# Side-chain chemistry of a minibinder against a DUF6504 domain-containing protein

The binder covers a β-sheet face and an adjoining loop on its target, a DUF6504 domain-containing protein from Streptosporangiales. The sheet mixes aromatic and charged side chains, while the loop carries two neighbouring tryptophans flanked by arginines. Structures and outcomes alike are computed here, and none has been measured in the laboratory.

The target sequence, which may be one domain of the protein, is: MSRSYGEPVDVWLVDGRPSRFVWHGRLYTVLRVLDHWVTTRDWWRDRNPEAEETTAREFWQVEATPDKEIGVYELRHDEASGGWMLSRAWD

The starting minibinder, of 89 residues, is: SNFTDKEIEEIVKKILREAIEIRKKYGENSKALEYLKKEFKKYLPDLVEEVEEFIFESPGFLQLKFKLKNGKRTGLHSESKEELEEFLN

Co-folded model of the target and the binder:
């Protein structure tokens, strides 16, 4: 079961992918990336080369651990603001 | 292609509104996902290859992931009721 969040997080990248993040005062180490995908609101306009760019959100589903227990988390990067959010966490 | 960008937009909005109502009515994202798969195959078979995930959680969290016929993986995401309503209207 997952829970949805919308909380700012600090994320550190190595080679363009999340390596560590801080959430609820704990430092998480990313063990592996499970999935990576990008959204736009008007993805059907990608067929039109003249279309204006829309804001993209980049999602990283990762296995990560703050200590011994491994969890699954979804991190969101908003290209417009450059900010990172914790989007979802799995129990 | 049979549909303009505007027509595709309206088709997608209509399908999403109904999928959200199905999720609310039955309490299961899987029922809404089944509806989405059926409707995208019916109306947008030349654009959408596969619907991979649909999650709606009240009041306005929406996550839709799919694969297009051109191989791209993309989707829609909302985190608030206001954001979702702005998109659907």
């Amino acid at each position: 079961m997952s829970r949805s969040y919308g909380e700012p997080v600090d994320v550190w990248l190595v080679d363009g992918r999340p390596s560590r993040f801080v959430w609820h005062g704990r430092l998480y180490t990313v063990l592996r990336v499970l999935d990576h995908w990008v959204t736009t609101r008007d993805w059907w306009r990608d067929r039109n080369p003249e279309a204006e760019e829309t804001t993209a959100r980049e999602f990283w589903q990762v296995e990560a651990t703050p200590d011994k227990e491994i969890g699954v988390y979804e991190l969101r990067h908003d290209e417009a603001s450059g900010g990172w959010m914790l989007s979802r966490a799995w129990d | 292609s049979n549909f303009t960008d505007k027509e595709i937009e309206e088709i997608v909005k209509k399908i999403l509104r109904e999928a959200i109502e199905i999720r609310k009515k039955y309490g299961e994202n899987s029922k809404a996902l089944e509806y989405l798969k059926k409707e995208f195959k019916k109306y947008l078979p030349d654009l959408v290859e596969e619907v991979e995930e649909f999650i709606f959680e009240s009041p306005g969290f929406l996550q839709l992931k799919f694969k297009l016929k051109n191989g791209k993986r993309t989707g829609l995401h909302s985190e608030s009721k206001e954001e979702l309503e702005e998109f659907l209207n």

In the starting model, the binder's three strands meet target sheet residues including Asp35, Trp37, Arg57 and Arg88, and its first helix lies against target Trp43 and Trp44. Every mutation is made in the binder, on the best sequence so far, called the working design.

(1) Lys65Trp + Phe66Val seems, in the prediction, not to matter for binding. On the binder's second strand, Lys65 gives up a salt bridge to target Asp35, while the tryptophan keeps contact with target Trp37 and reaches Thr39 and Phe59. Binder Val66 still meets target Trp43. The added packing may offset the lost charge pair, and the starting sequence remains the working design.

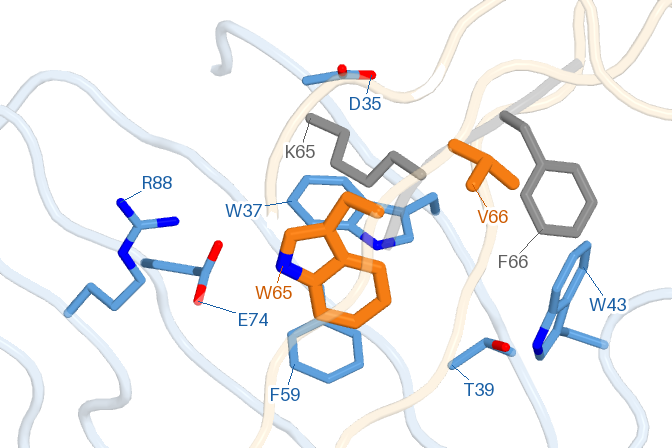
Lys65Trp + Phe66Val near target Asp35, Trp37, Thr39, Trp43 and Phe59, with old side chains gray, new ones orange and target residues blue. Dashes in these pictures mark polar contacts in a single prediction; the description keeps to bonds found in a majority of the models.

(2) With Leu47Asp + Phe66Leu, the binder is predicted to bind the target less readily. Binder Leu47, in a loop, rests against target Trp43 and Arg47, and binder Phe66 also touches that tryptophan. The variant cannot be placed reliably, so its contacts are unknown. A carboxylate may be a poor substitute for leucine beside an indole ring, although the two mutations are not separated. Neither is kept.

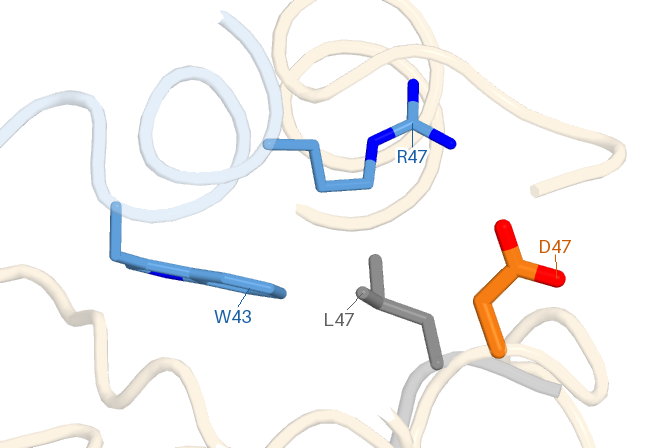
Leu47Asp laid onto the earlier design's pose, beside target Trp43 and Arg47.

(3) For Phe3Trp + Glu9Met + Ile55Gln, the prediction in brief is no likely change in binding. Binder Trp3, in a loop, gains a backbone hydrogen bond with target Arg47, and binder Met9 lies on target Trp44 as the glutamate does. On the first strand, Gln55 replaces packing against target Arg88 with hydrogen bonds to target Ser2 and Arg88, while binder Glu57 loses its bond to target Ser4. These exchanges bring no net gain and are set aside.

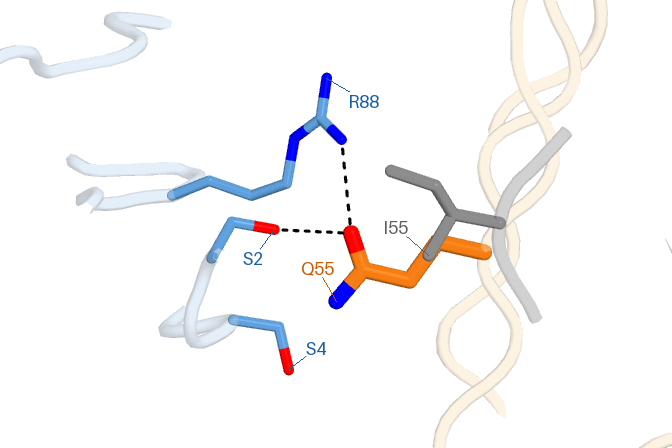
Ile55Gln with target Ser2, Ser4 and Arg88.

(4) If Leu47Met + Leu68Val is made, predicted binding stays put. Binder Met47 keeps contact with target Trp43 and exchanges target Arg47 for Trp44, while the shorter Val68 on the second strand still reaches target Trp43. Both positions appear to accept another nonpolar side chain, and the working design is unchanged.

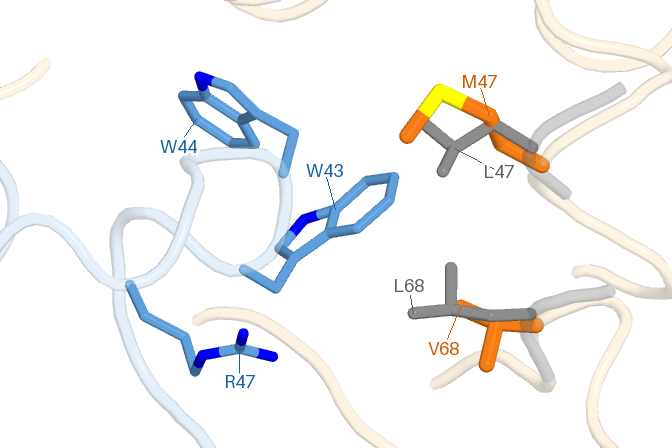
Leu47Met + Leu68Val around target Trp43, Trp44 and Arg47.

(5) Computed against the working design, Gln63Gly + Glu83Arg is negative for binding. Binder Gln63, on the second strand, lies against target Trp37 and hydrogen-bonds to target Glu74, while Glu83, on the binder's third helix, pairs with target Arg57. No dependable complex emerges for the variant, which is dropped. Glycine removes a contacting side chain and arginine puts like charges together, so either could be responsible.

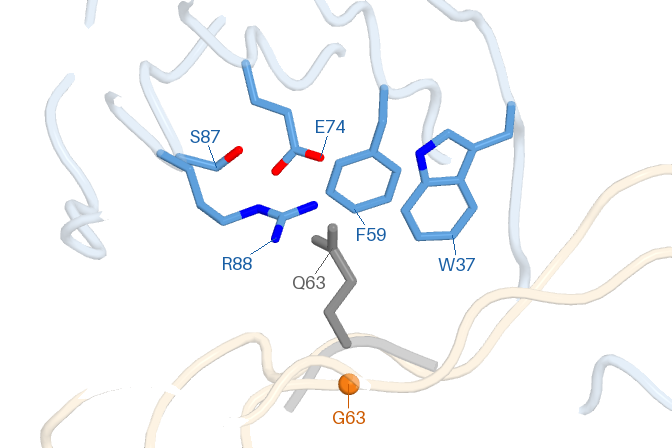
Gln63Gly facing target Trp37, Phe59, Glu74 and Arg88.

(6) Asp5Lys + Leu76Phe appears to make no difference to modelled binding. On the binder's first helix, Lys5 loses the aspartate's salt bridge to target Arg47 and only grazes Trp44. On its third strand, Phe76 gives up the leucine's packing against target Arg41 and Trp43 and makes little contact of its own. The contacts do not explain why these losses cost so little, and the pair is not retained.

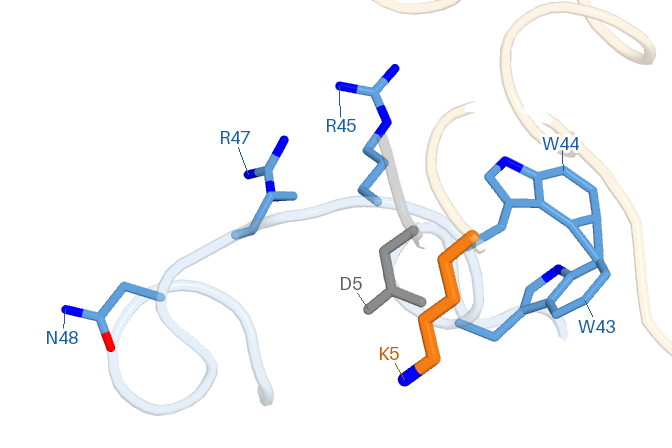
Asp5Lys beside target Trp44, Arg45 and Arg47.

(7) Carrying Asp5Glu + Leu76Phe + His77Ile, the binder is expected to bind less readily. Binder His77, on the third strand, hydrogen-bonds to target Arg57 and lies against target Phe59 and Arg76. The variant's placement is uncertain, but isoleucine has no side-chain group for hydrogen bonding. Since design 6 tolerates Phe76 and a harsher change at binder position 5, suspicion falls on His77Ile. All three are discarded.

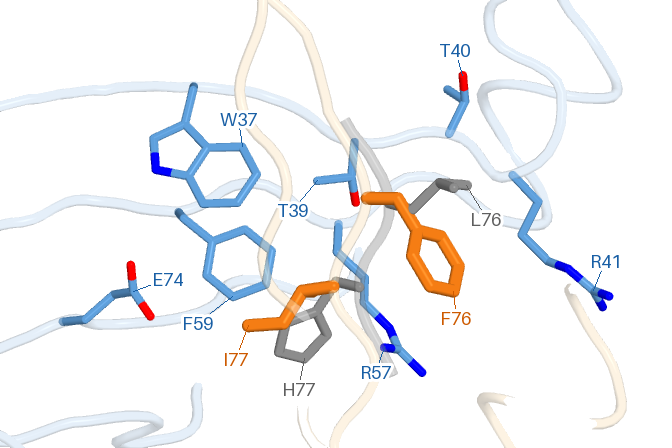
His77Ile + Leu76Phe among target Thr39, Arg41, Arg57 and Phe59.

(8) The short verdict on Phe61Leu + Lys65Gly is much worse predicted binding. Binder Phe61, on the second strand, covers target Ser4 and Arg88, and binder Lys65 engages target Asp35 and Trp37. The variant has no reliable bound arrangement and is not kept. Losing an aromatic face beside arginine may hurt, and glycine, unlike the tryptophan of design 1, offers no replacement packing and may loosen the strand.

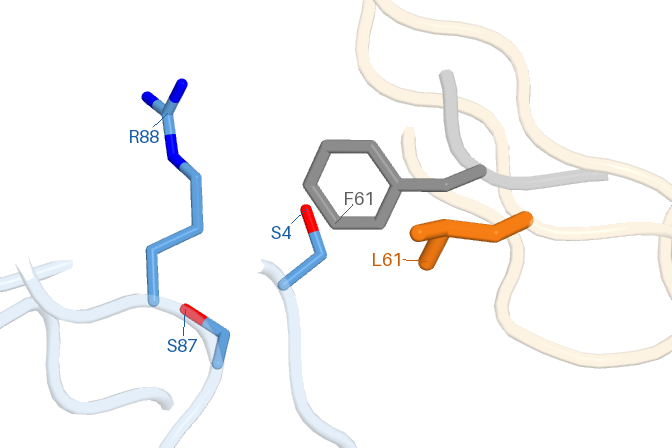
Phe61Leu with target Ser4, Ser87 and Arg88.

(9) When Leu47Pro + His77Trp + Glu83Gln is introduced, predicted binding goes down. Binder His77 and Glu83 both hold target Arg57, so a bulkier ring and a neutral amide may disturb the same site, while proline may reshape the binder loop beside target Trp43. The new contacts cannot be established, and the working design stands.

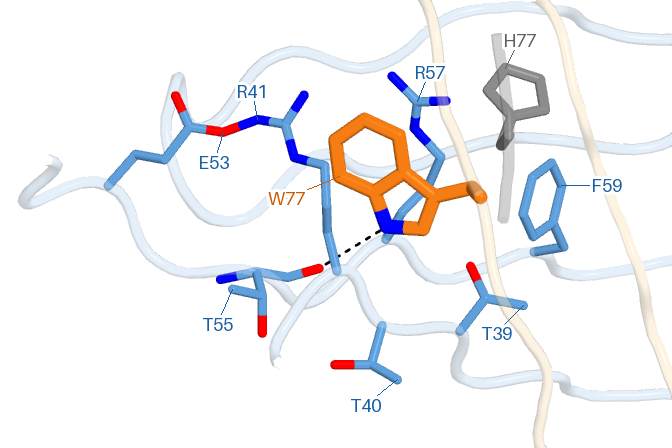
His77Trp near target Thr39, Arg41, Arg57 and Phe59.

(10) Relative to the working design, the computed effect of Asp5Leu + Leu47Asp + His77Trp on binding is negative. Leucine cannot keep the salt bridge from binder Asp5 to target Arg47, although design 6 loses it without penalty. Binder Asp47 and Trp77 each recur from an unfavourable design, which makes them the likelier causes, but there is no trustworthy complex to inspect. None is carried forward.

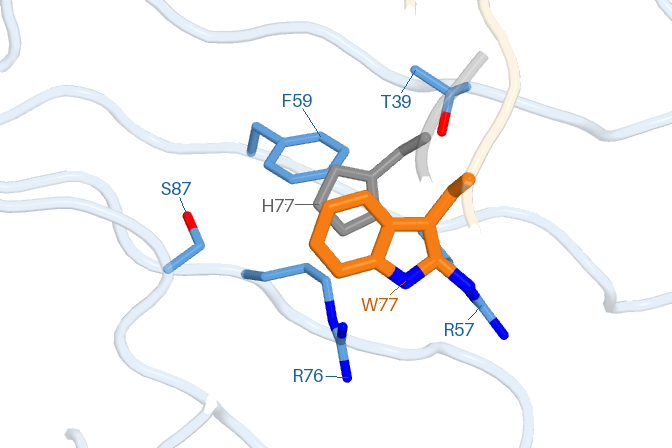
His77Trp with target Thr39, Arg57, Phe59 and Arg76.

(11) Ser1Tyr + Leu68Tyr seems to hurt predicted binding. Binder Ser1 has no consistent contact with the target, whereas binder Leu68 sits against target Trp43. The variant is not placed with confidence and is set aside. Given that valine is tolerated at position 68, tyrosine may be too large or too polar there, though an effect of the terminal mutation is not excluded.

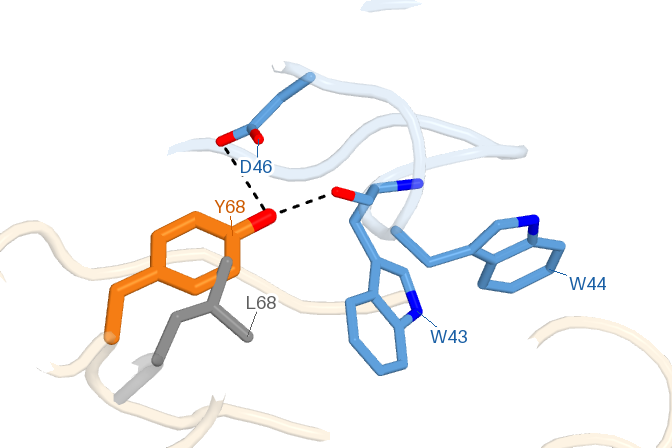
Leu68Tyr beside target Trp43, Trp44 and Asp46.

(12) With Glu57Ser + Lys65Trp + Gly75Tyr, the binder is predicted to bind far less readily. Binder Gly75, on the third strand, lies lightly along target residues Trp37 to Thr40 and near Trp43. Design 1 tolerates both binder Trp65 and the loss of the bond from binder Glu57 to target Ser4, so the simplest inference is that tyrosine finds no room at position 75. No reliable structure is available to check this, and the mutations are dropped.

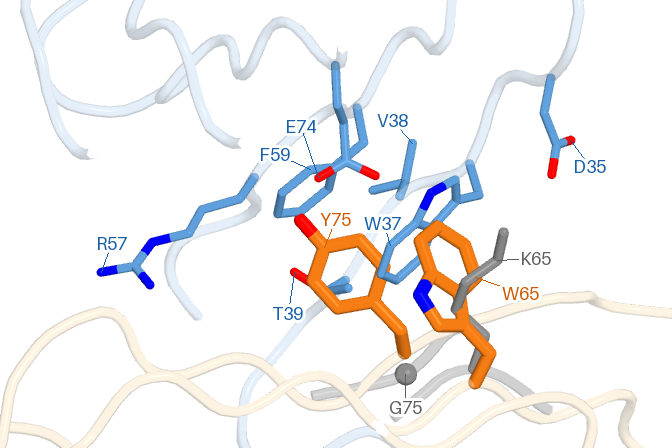
Gly75Tyr + Lys65Trp laid onto the earlier design's pose, with target Asp35, Trp37, Val38 and Thr39.

(13) In short, Ser78Tyr + Glu79Asp is expected to leave binding unchanged. Binder position 78 only brushes target Arg57 with either side chain. In the following loop, Asp79 preserves the salt bridge to target Arg76 but loses the glutamate's packing, suggesting that the shorter acid suffices. The working design stays as it is.

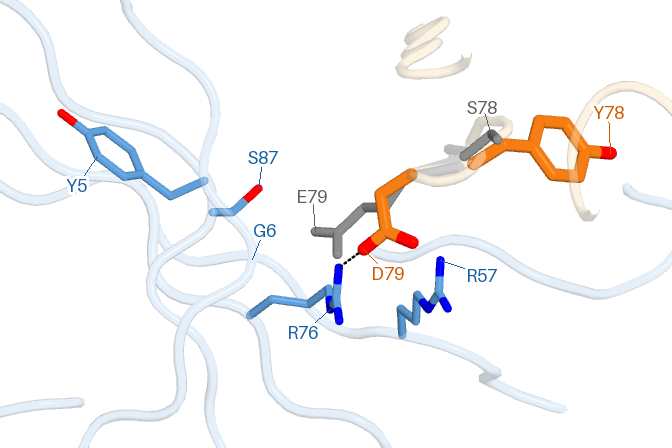
Ser78Tyr + Glu79Asp near target Arg57, Arg76 and Ser87.

(14) If the binder receives Asp5His + Val12Leu, modelled binding holds level. Binder His5 trades the salt bridge to target Arg47 for a backbone hydrogen bond with target Trp44 and contact with Arg45. Further along the first helix, Leu12 touches target Trp43 and Trp44 just as valine does. The exchanges seem roughly equivalent, and neither is adopted.

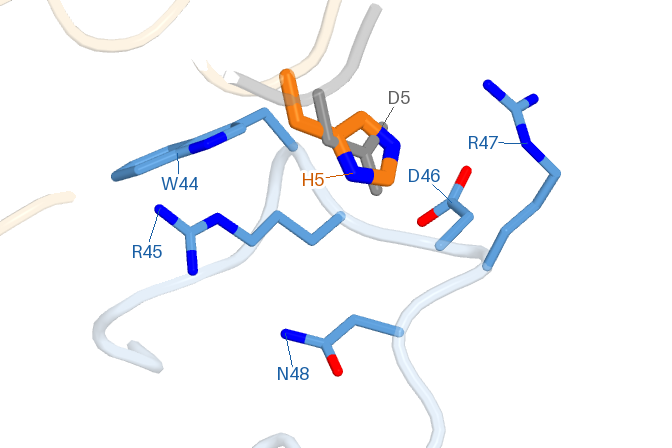
Asp5His alongside target Trp44, Arg45 and Arg47.

(15) Computed against the working design, Phe66Leu + His77Asn is positive for binding. Binder Leu66 stays on target Trp43. Binder Asn77 keeps the hydrogen bonds to target Arg57 and the contact with Phe59, and touches target Thr39 in place of Arg76. Nearby, binder Gly75 gains a backbone-to-backbone hydrogen bond with target Thr40, and binder Gln63 and Leu64 reach target Phe59 and Trp43 respectively, although binder Leu76 leaves that tryptophan. The smaller side chains may let the chains settle closer. Neither can be credited alone, and both enter the working design.

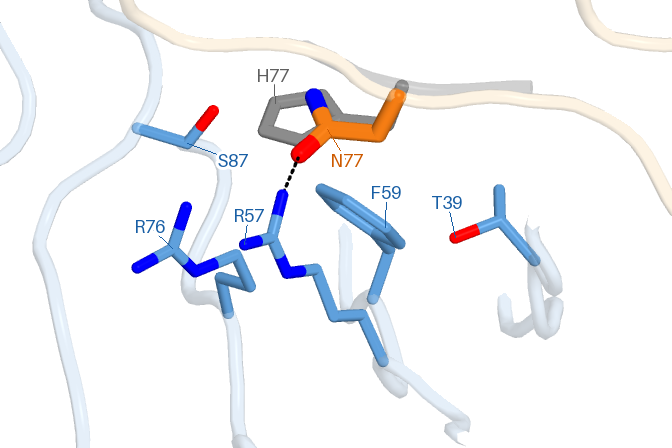
His77Asn among target Thr39, Arg57, Phe59 and Arg76.

(16) Gln63Tyr + Lys65His appears to weaken predicted binding. Binder Tyr63 keeps the glutamine's partners, target Trp37, Phe59 and Glu74, and adds packing and a hydrogen bond with target Arg88. Binder His65 remains on target Trp37 but loses the salt bridge to Asp35, and binder Leu64 and Thr74 lose contacts with target Trp43 and Asp46 respectively. Design 1 survives without that salt bridge, so its loss is at most a partial explanation. The pair is not kept.

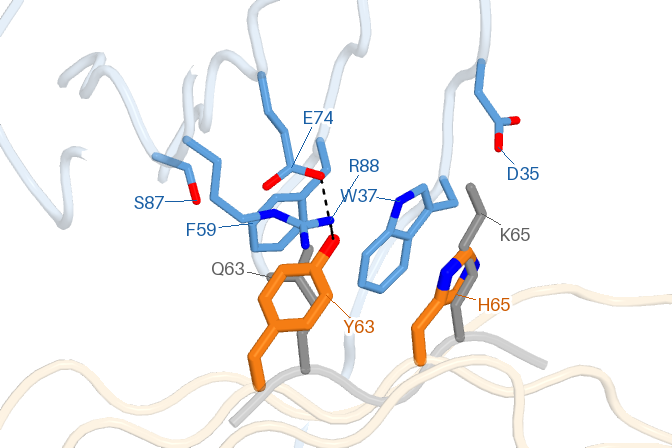
Gln63Tyr + Lys65His facing target Asp35, Trp37, Phe59, Glu74 and Arg88.

(17) With Ile55Thr + Thr74Val + Leu76Tyr, the binder is predicted to bind far more readily. Binder Thr55 largely withdraws from target Arg88, which binder Gln63 now reaches. On the third strand, Val74 stays against target Trp43 without the threonine's hydrogen bond to target Asp46, and Tyr76 lies on target Arg41 as the leucine does. A fully nonpolar neighbour may suit the tryptophan, and an aromatic ring the arginine, but the contacts do not account for so large a gain. All three join the working design.

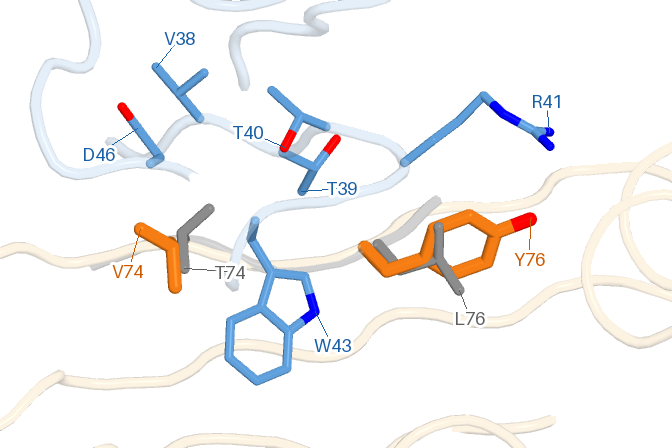
Thr74Val + Leu76Tyr beside target Thr40, Arg41, Trp43 and Asp46.

(18) For Ile8Glu + Ser78Ala, the prediction in brief is better binding. On the binder's first helix, Glu8 keeps the isoleucine's contact with target Trp44 and adds a salt bridge to target Arg47. Binder Ala78, like the serine, hardly meets target Arg57, while binder Phe40 and Leu47 gain contacts with target Trp43 and Trp44 respectively. The new charge pair is a plausible cause, though it is not isolated. Both mutations are carried forward.

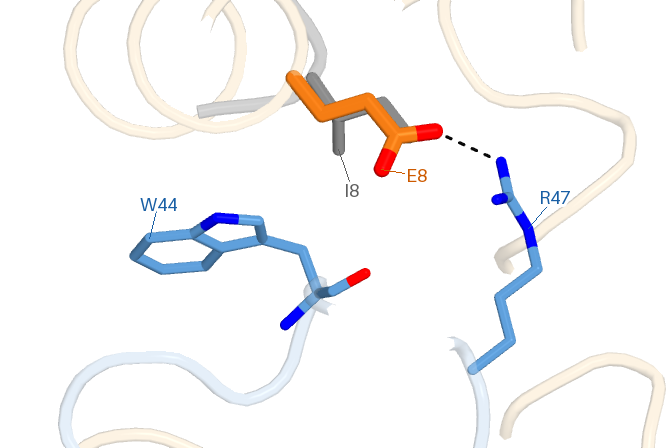
Ile8Glu with target Trp44 and Arg47.

The best design overall is design 18, which carries Ile8Glu + Ile55Thr + Phe66Leu + Thr74Val + Leu76Tyr + His77Asn + Ser78Ala. It is predicted to bind far better than the starting binder, and its interface is modelled with confidence.

Its sequence is: SNFTDKEEEEIVKKILREAIEIRKKYGENSKALEYLKKEFKKYLPDLVEEVEEFTFESPGFLQLKLKLKNGKRVGYNAESKEELEEFLN

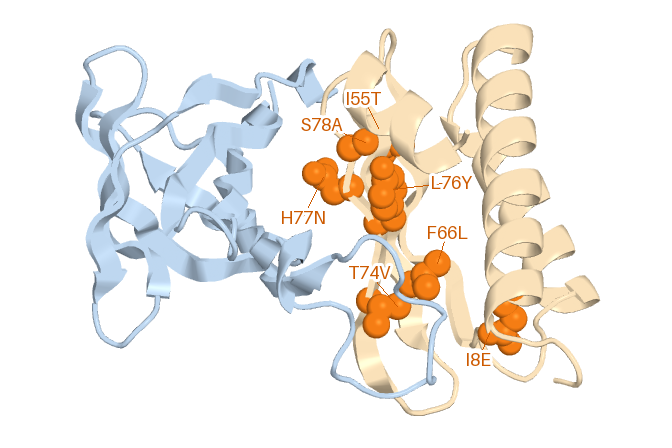
The whole final complex, with the target pale blue, the binder pale orange and the side chains that differ from the start as orange spheres.

The predictions favour a binder that surrounds target Trp43 and Trp44 with nonpolar side chains: aliphatic ones at binder positions 12, 47, 48, 64, 66, 68 and 74, and phenylalanines at 40 and 87. Along the binder's third strand, they favour Gly75 against the target backbone at Thr40, tyrosine at 76 against target Arg41, and a small hydrogen-bonding residue such as asparagine at 77 for target Arg57. Binder Phe61, Gln63 and Lys65 cover the target sheet around Trp37, Glu74 and Arg88. Acids at binder positions 8, 9, 53, 79, 83 and 86 complement the target's many arginines, while binder Lys65 and Arg73 pair with target Asp35.

Because every design combines mutations, the cautions are inferences. The predictions argue most strongly against designs with bulk at binder position 75, or with leucine at 61 together with glycine at 65. They also disfavour designs with aspartate or proline at 47, tyrosine at 68, isoleucine or tryptophan at 77, glycine or tyrosine at 63, or no acid at 83.